# Designing a nanobody against a Brevundimonas thioesterase domain-containing protein

The target is a thioesterase domain-containing protein from Brevundimonas.

Target sequence: MTTAFSHPLRVRWAEVDAQGVVFNPNYFLYADVAATEFLRALGVVQTSTPDLLESYVVDARASFRAPARFDDLLDIGVRVDRIGRSSYALRIDVMRDGAVLVEVWLTYVRAVDGASIPLSETFRLALAATTSAGESSEDGKP

Starting nanobody, numbered sequentially along its chain: DVQLVESGGGLVQPGGSLRLSCAASGRTFSTDSMGWFRQAPGKEREFIGAINGSNSSKMYALSEYGRFTISRDNSKNTLYLQMNSLRPEDTAVYYCAASRAMIITRPDAADYWGQGTLVTVSS

Modelled complex:
């Protein structure tokens, strides 16, 4: 079963510059908020799996197509882009009225004491449950 | 205890629309997750979509994305499912579900179920 997840977020006064557009670094904050709510929806936050506390962002990229403005009601979509042995990548789309304004890619690696370690089975299965209906095996690729 | 009562089912022609309602009674639903499932004869109960009560995050089955919209009115303790562009394969009993913990994407995650409302899409 493949699913679509979104988290609503209204742009607040503190997040914009003097001209009323969101200051670009705040899109990573929006992505982080939505990613956290995505993991909460999967039960990962509630179970306190070690993966959450042991995962670190190793790559973050954004493509800015159009600005969000003060008081916009955004829908922030989150989907799993890739599941590796020790890593996973999320794609986050910041949207307004169905139009993508900003695309964010976050890549995480699970690591303890400076060494990468495999994602736990529980965590991997939670992520995989949101991907394409079983026909893909990309979750075996780094 | 929480009771969930679906309504709004019925017969509709292909291409038509229906709006289903799920009235909740009992304790406050402002923080509970609520969702919609359906079950066609001889099939397993299938996830449609869910909404988290506290932060309004939504999750939809991708096959229904764009045609079906889930929404919630906390002042009326009511969950809605707007179904557009209905097809004969949408014929099923539609169930409302609720859970205290998380967005409900699997039947075994639901704490409460409604009785169901039948939707028939036929020429």
């Amino acid at each position: 079963m493949t699913t679509a997840f979104s988290h609503p977020l209204r742009v607040r006064w503190a997040e914009v510059d003097a001209q009323g557009v969101v200051f670009n670094p705040n899109y990573f904050l929006y992505a982080d908020v939505a990613a956290t709510e995505f993991l909460r929806a999967l039960g990962v936050v509630q179970t306190s799996t070690p993966d959450l506390l042991e995962s670190y962002v190793v790559d973050a990229r954004a493509s800015f197509r159009a600005p969000a403005r003060f008081d916009d009601l955004l829908d922030i979509g989150v989907r799993v882009d890739r599941i590796g042995r020790s890593s996973y990548a999320l794609r986050i789309d910041v949207m307004r009225d169905g139009a993508v304004l900003v695309e964010v890619w976050l890549t995480y690696v699970r690591a303890v004491d400076g060494a990468s370690i495999p994602l736990s089975e529980t965590f991997r299965l939670a992520l995989a449950a949101t991907t394409s209906a079983g026909e893909s095996s990309e979750d075996g690729k780094p | 205890d929480v009771q969930l009562v679906e309504s709004g089912g019925g017969l509709v022609q292909p291409g038509g629309s229906l709006r289903l309602s799920c009235a909740a009674s009992g304790r406050t639903f402002s923080t509970d997750s609520m969702g919609w499932f359906r079950q066609a004869p001889g099939k397993e109960r299938e996830f449609i979509g869910a909404i988290n009560g506290s932060n309004s995050s939504k999750m939809y089955a991708l096959s229904e994305y764009g045609r079906f919209t889930i929404s919630r009115d906390n002042s009326k303790n009511t969950l809605y499912l707007q179904m557009n562009s209905l097809r004969p394969e949408d014929t099923a009993v539609y169930y409302c579900a609720a859970s205290r913990a998380m967005i409900i994407t699997r039947p075994d995650a639901a704490d409460y179920w409604g009785q169901g409302t039948l939707v028939t899409v036929s020429s």

All structures and outcomes here are computed predictions, and none has been tested experimentally.

1. What does A109→Q do at a binder CDR3 position that has no steady contact with the target? Predicted affinity is about the same, so the starting sequence remains the best design so far. The longer, polar glutamine finds no lasting partner either.

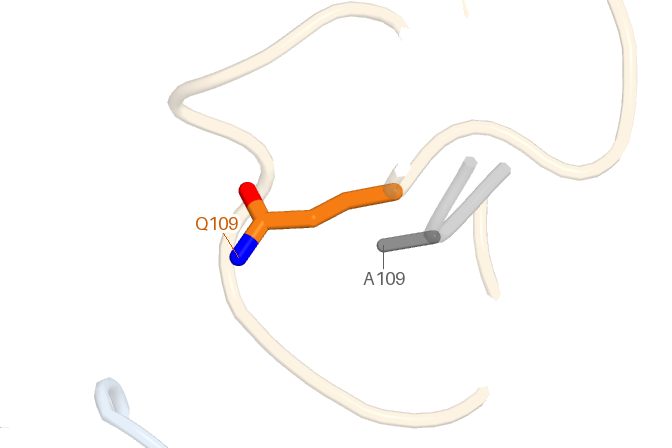
A109→Q, with the old side chain gray and the new one orange; target residues, blue in close-ups, are too distant to appear here. These views use one predicted model apiece and draw its polar contacts as dashes; some don't hold up in repeat predictions, and the text doesn't count them.

2. The binder's M59, in CDR2, rests against target strand residues T3 and F5, while A101, in CDR3, grazes target Q46. How does M59→F/A101→M fare? Predicted affinity is lower, and the pair is dropped. The variant cannot be placed reliably on the target, and this result alone cannot separate the two replacements.

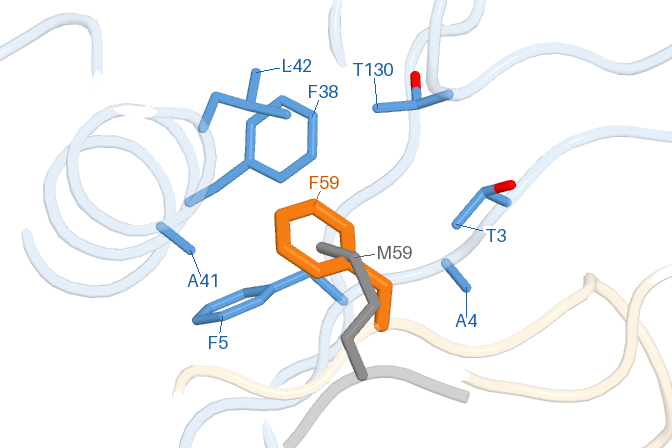
M59→F in the paired variant, with target T3, A4, F5, F38, A41, L42 and T130.

3. What happens with M59→F alone, at that same contact with target T3 and F5? Again predicted affinity is lower, so this replacement is enough to cause a loss. The binding arrangement is uncertain, but a rigid ring may fit less well than flexible methionine.

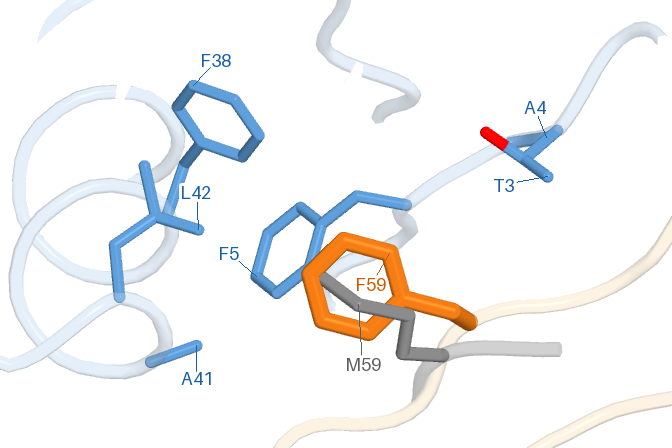
M59→F with target T3, A4, F5, F38, A41 and L42.

4. How does M59→Y, which brings a ring with a hydroxyl, compare with methionine against target T3 and F5? Predicted affinity is far lower, and methionine stays. No dependable pose emerges; tyrosine may combine an awkward shape with the cost of burying a polar group.

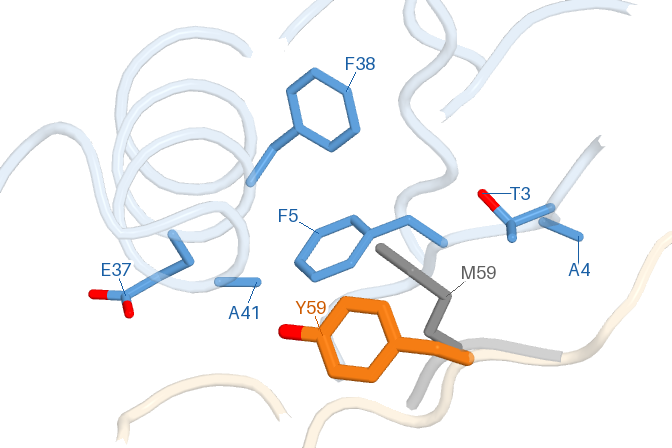
M59→Y laid onto the earlier design's pose, with target T3, A4, F5, E37, F38 and A41.

5. In CDR2, the binder's N55 touches target H7 and hydrogen-bonds to E37 on a target helix. What follows from N55→S? Predicted affinity is higher, making this the best design so far. Serine only brushes target H7, P8 and E37, while binder framework residue L62 gains contact with target T3. The smaller side chain may let the nanobody settle more comfortably along the strand, outweighing the lost hydrogen bond.

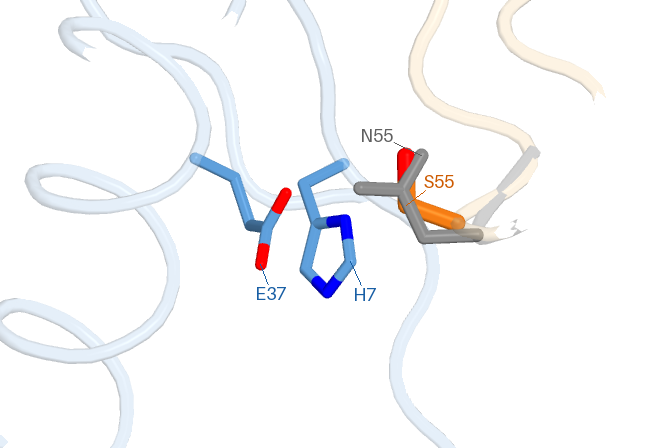
N55→S with target H7 and E37.

6. The binder's I104, in CDR3, makes no consistent target contact, so what effect does I104→P have? The variant has higher predicted affinity and is carried forward. Proline makes no steady contact either, but neighboring I103 gains a backbone-to-backbone hydrogen bond with target A41. Proline restricts the backbone and may hold the loop in a shape suited to that bond.

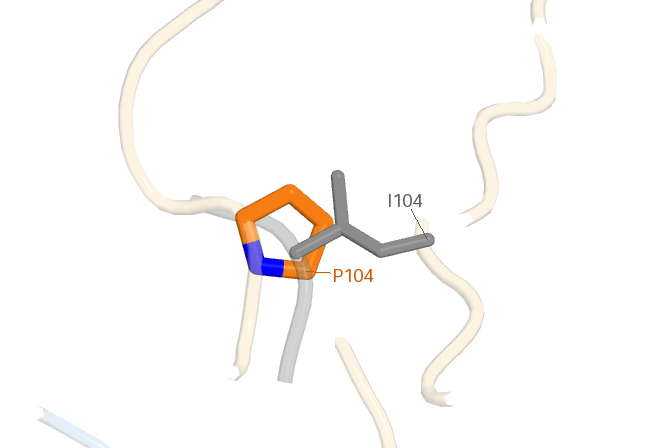
I104→P, with no target residue near enough to draw.

7. In the best design so far, S55 lies against target E37. What does removing its side chain with S55→G do? Predicted affinity is far lower, so serine stays. Without a trustworthy pose the reason is uncertain, but glycine may loosen CDR2 too much, with serine offering a balance of size and restraint.

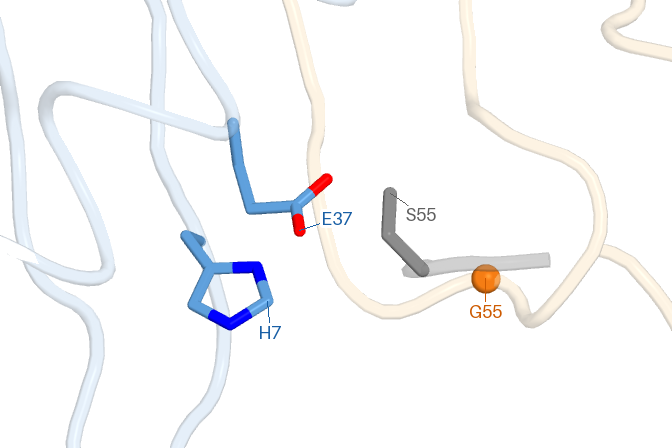
S55→G laid onto the earlier design's pose, with target H7 and E37.

8. What if M59→D puts a negative charge where the binder's methionine meets target T3 and F5? This gives far lower predicted affinity and is discarded. The new contacts cannot be read with confidence, but short, charged aspartate probably pays heavily for leaving water to enter these largely nonpolar surroundings.

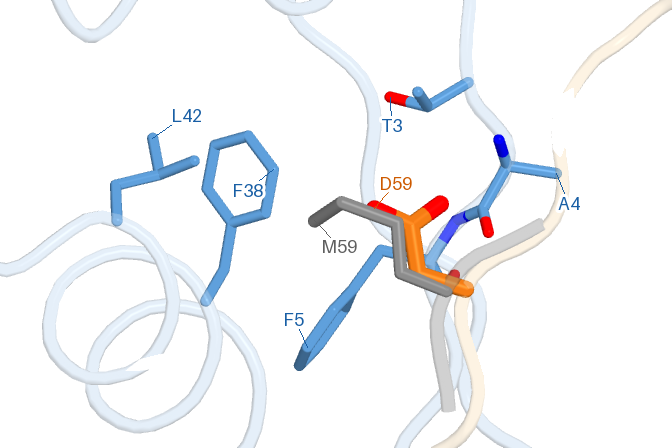
M59→D laid onto the earlier design's pose, with target T3, A4, F5, F38 and L42.

9. How does M59→L perform, keeping a nonpolar binder side chain at the contact with target T3 and F5? Predicted affinity is lower, and methionine is retained. Leucine touches both residues, but the backbone bond between binder I103 and target A41 disappears. Its branched shape may shift how the nanobody sits.

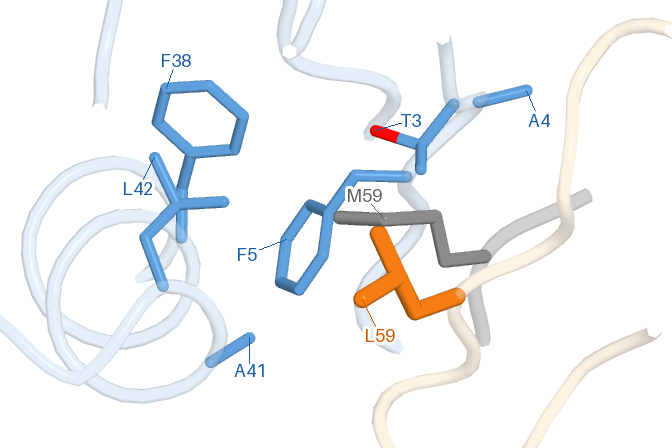
M59→L with target T3, A4, F5, F38, A41 and L42.

10. With S55 and P104 in place, the binder's M59 still contacts target T3 and F5. What does M59→Y do in this setting? Predicted affinity is again far lower, and tyrosine is set aside. The variant has no reliable placement, consistent with the ring still fitting poorly.

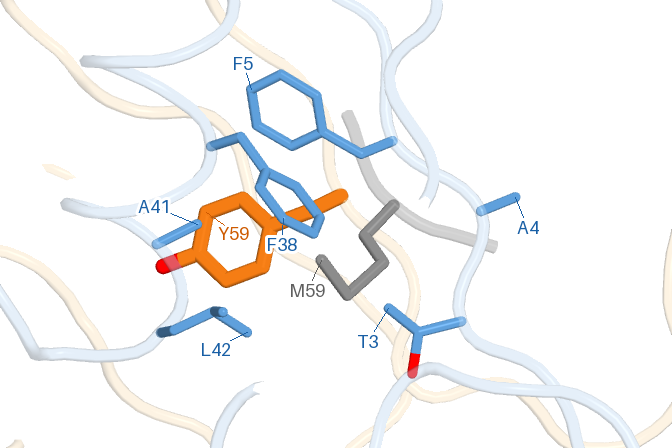
M59→Y with target T3, A4, F5, F38, A41 and L42.

11. The backbone of the binder's K58, in CDR2, hydrogen-bonds to that of target S6. Does K58→T change anything? Predicted affinity is essentially unchanged, and lysine stays. Threonine preserves the bond, while binder M59 gains contact with target F38. The position probably tolerates threonine because the bond does not involve the side chain.

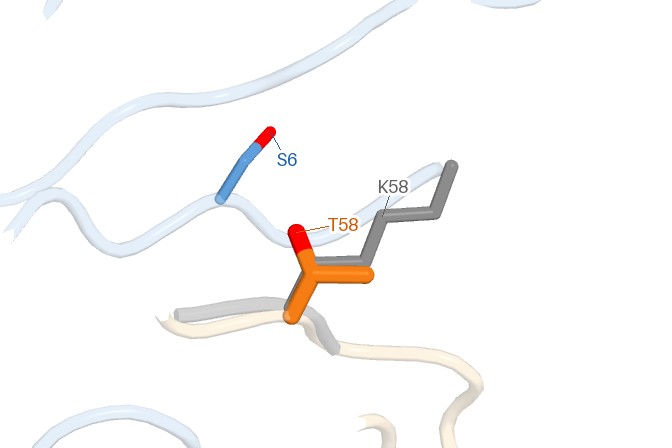
K58→T with target S6.

12. What comes of M59→F, at the contact with target T3 and F5, now that the binder carries S55 and P104? Predicted affinity is far lower, so the variant is dropped. Phenylalanine reaches target F5, F38, L42 and T130 but loses T3. This suggests that reaching other nonpolar residues does not make up for methionine's fit against the strand.

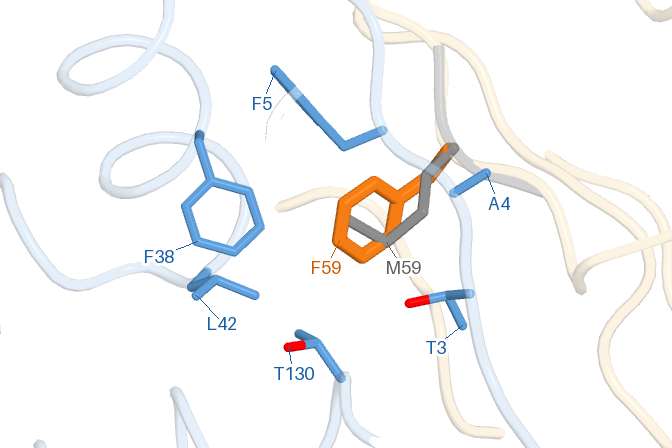
M59→F with target T3, A4, F5, F38, L42 and T130.

13. The binder's S57, in CDR2, sits against target F5 and hydrogen-bonds to H7. How does S57→L turn out? Its predicted affinity is far lower, and serine is kept. The modelled pose is unreliable, but leucine is bulkier and lacks a hydroxyl, so it may crowd the site while giving up a polar interaction.

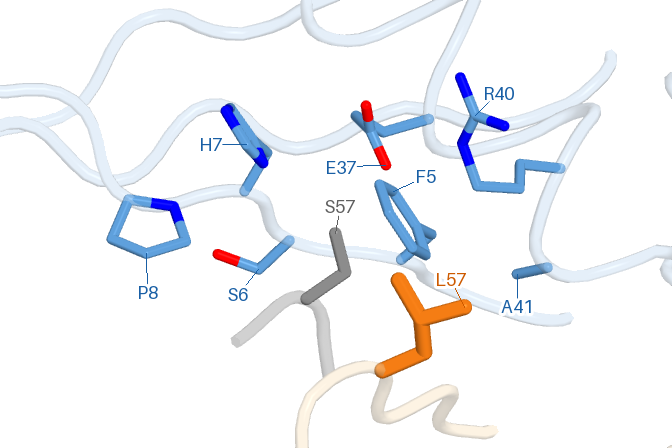
S57→L with target F5, S6, H7, P8, E37, R40 and A41.

14. Also in the binder's CDR2, G53 has no stable target contact and S56 touches target P8. What does G53→W/S56→R bring? Predicted affinity is higher, and both replacements join the best design so far. Arginine keeps the P8 contact, and tryptophan finds no steady partner. The contacts do not explain the gain, and neither replacement can be credited alone.

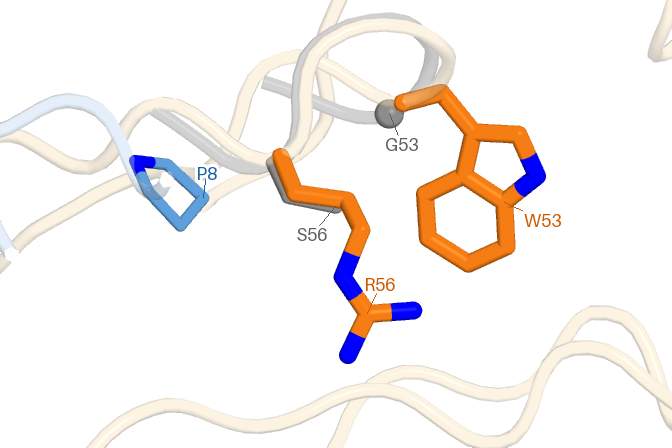
G53→W/S56→R with target P8.

15. The binder's A109 still lacks a lasting target contact. What does A109→Q do on the best design so far? This time predicted affinity is higher, and glutamine is kept. It makes no steady contact, and binder T105 loses its contact with target M1, so the cause is unclear. The effect of a replacement can evidently depend on the rest of the sequence.

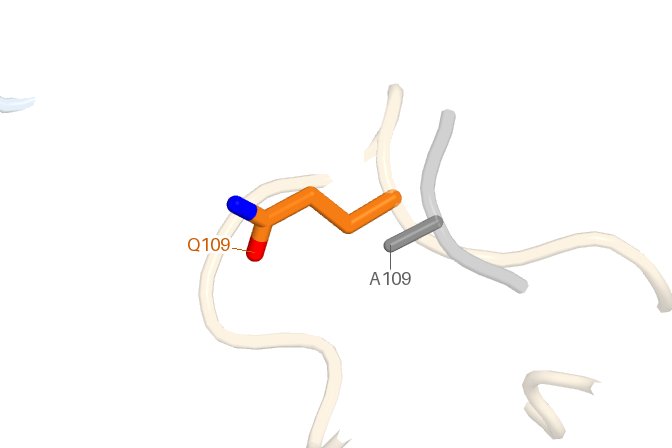
A109→Q, with no target residue close enough to show.

16. Binder S57 touches target F5 and hydrogen-bonds to H7, while binder K58 pairs with the backbone of target S6. How does S57→N/K58→V compare? Predicted affinity is far lower, and neither replacement is kept. Those contacts persist and asparagine adds a hydrogen bond to target E37, but binder framework residue F47 loses target T3. Either replacement might shift the nanobody at a cost the added bond cannot repay.

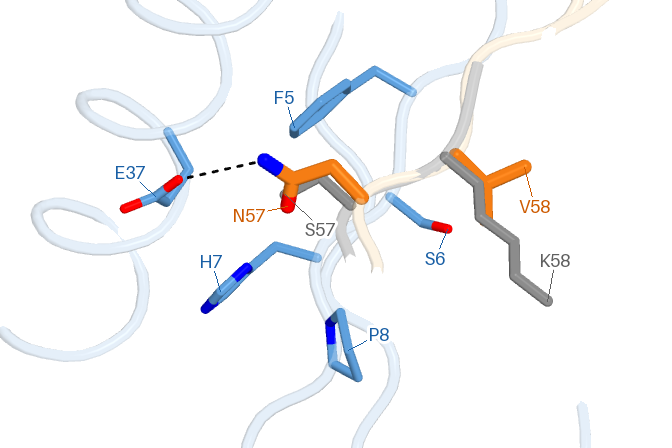
S57→N/K58→V with target F5, S6, H7, P8 and E37.

17. In CDR3, the binder's M102 leans on target helix residue L42. What is the effect of M102→S? Predicted affinity is lower, so methionine remains. Serine only skims target R40, A41, G43 and Q46, and is probably too short and polar to replace the hydrophobic contact with L42.

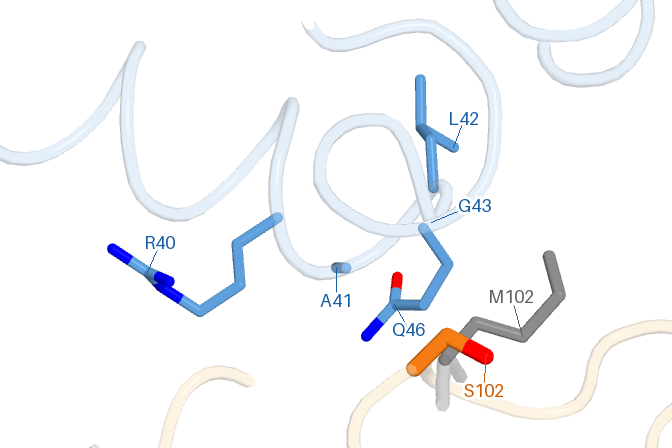
M102→S with target R40, A41, L42, G43 and Q46.

The best design overall carries G53→W/N55→S/S56→R/I104→P/A109→Q. Its predicted affinity is far higher than that of the start, and its interface is modelled with confidence.

Final sequence: DVQLVESGGGLVQPGGSLRLSCAASGRTFSTDSMGWFRQAPGKEREFIGAINWSSRSKMYALSEYGRFTISRDNSKNTLYLQMNSLRPEDTAVYYCAASRAMIPTRPDQADYWGQGTLVTVSS

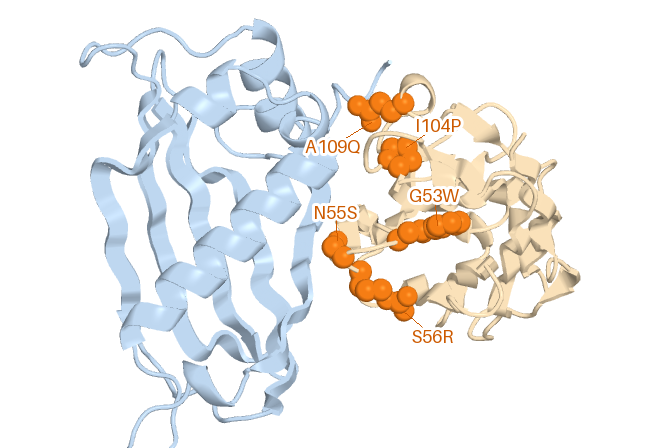
The whole final complex, with the target pale blue, the binder pale orange and side chains that differ from the start as orange spheres.

The predictions favor a binder that lies along the target's first strand and also holds the nearby helix. Binder K58, Y60 and L62 form backbone hydrogen bonds with target S6, A4 and T2, supported by binder F47 against target M1 and T3, Y65 against A4, and R56 against P8. In CDR3, I103 bonds to the backbone of target A41, A101 hydrogen-bonds to target Q46, and M102 covers target L42.

Among binder side chains, the predictions favor flexible, unbranched methionine at 59, small polar serine at 55 and 57, a long nonpolar residue at 102, and proline at 104. Position 58 accepts lysine or threonine. W53 and R56 are supported only as a pair, and Q109 only alongside the other retained replacements.

The predictions argue against rings, leucine or aspartate at 59, glycine at 55, leucine at 57, the N57/V58 pair and serine at 102. Preserving the fit along the target's strand appears to matter more than adding contacts elsewhere.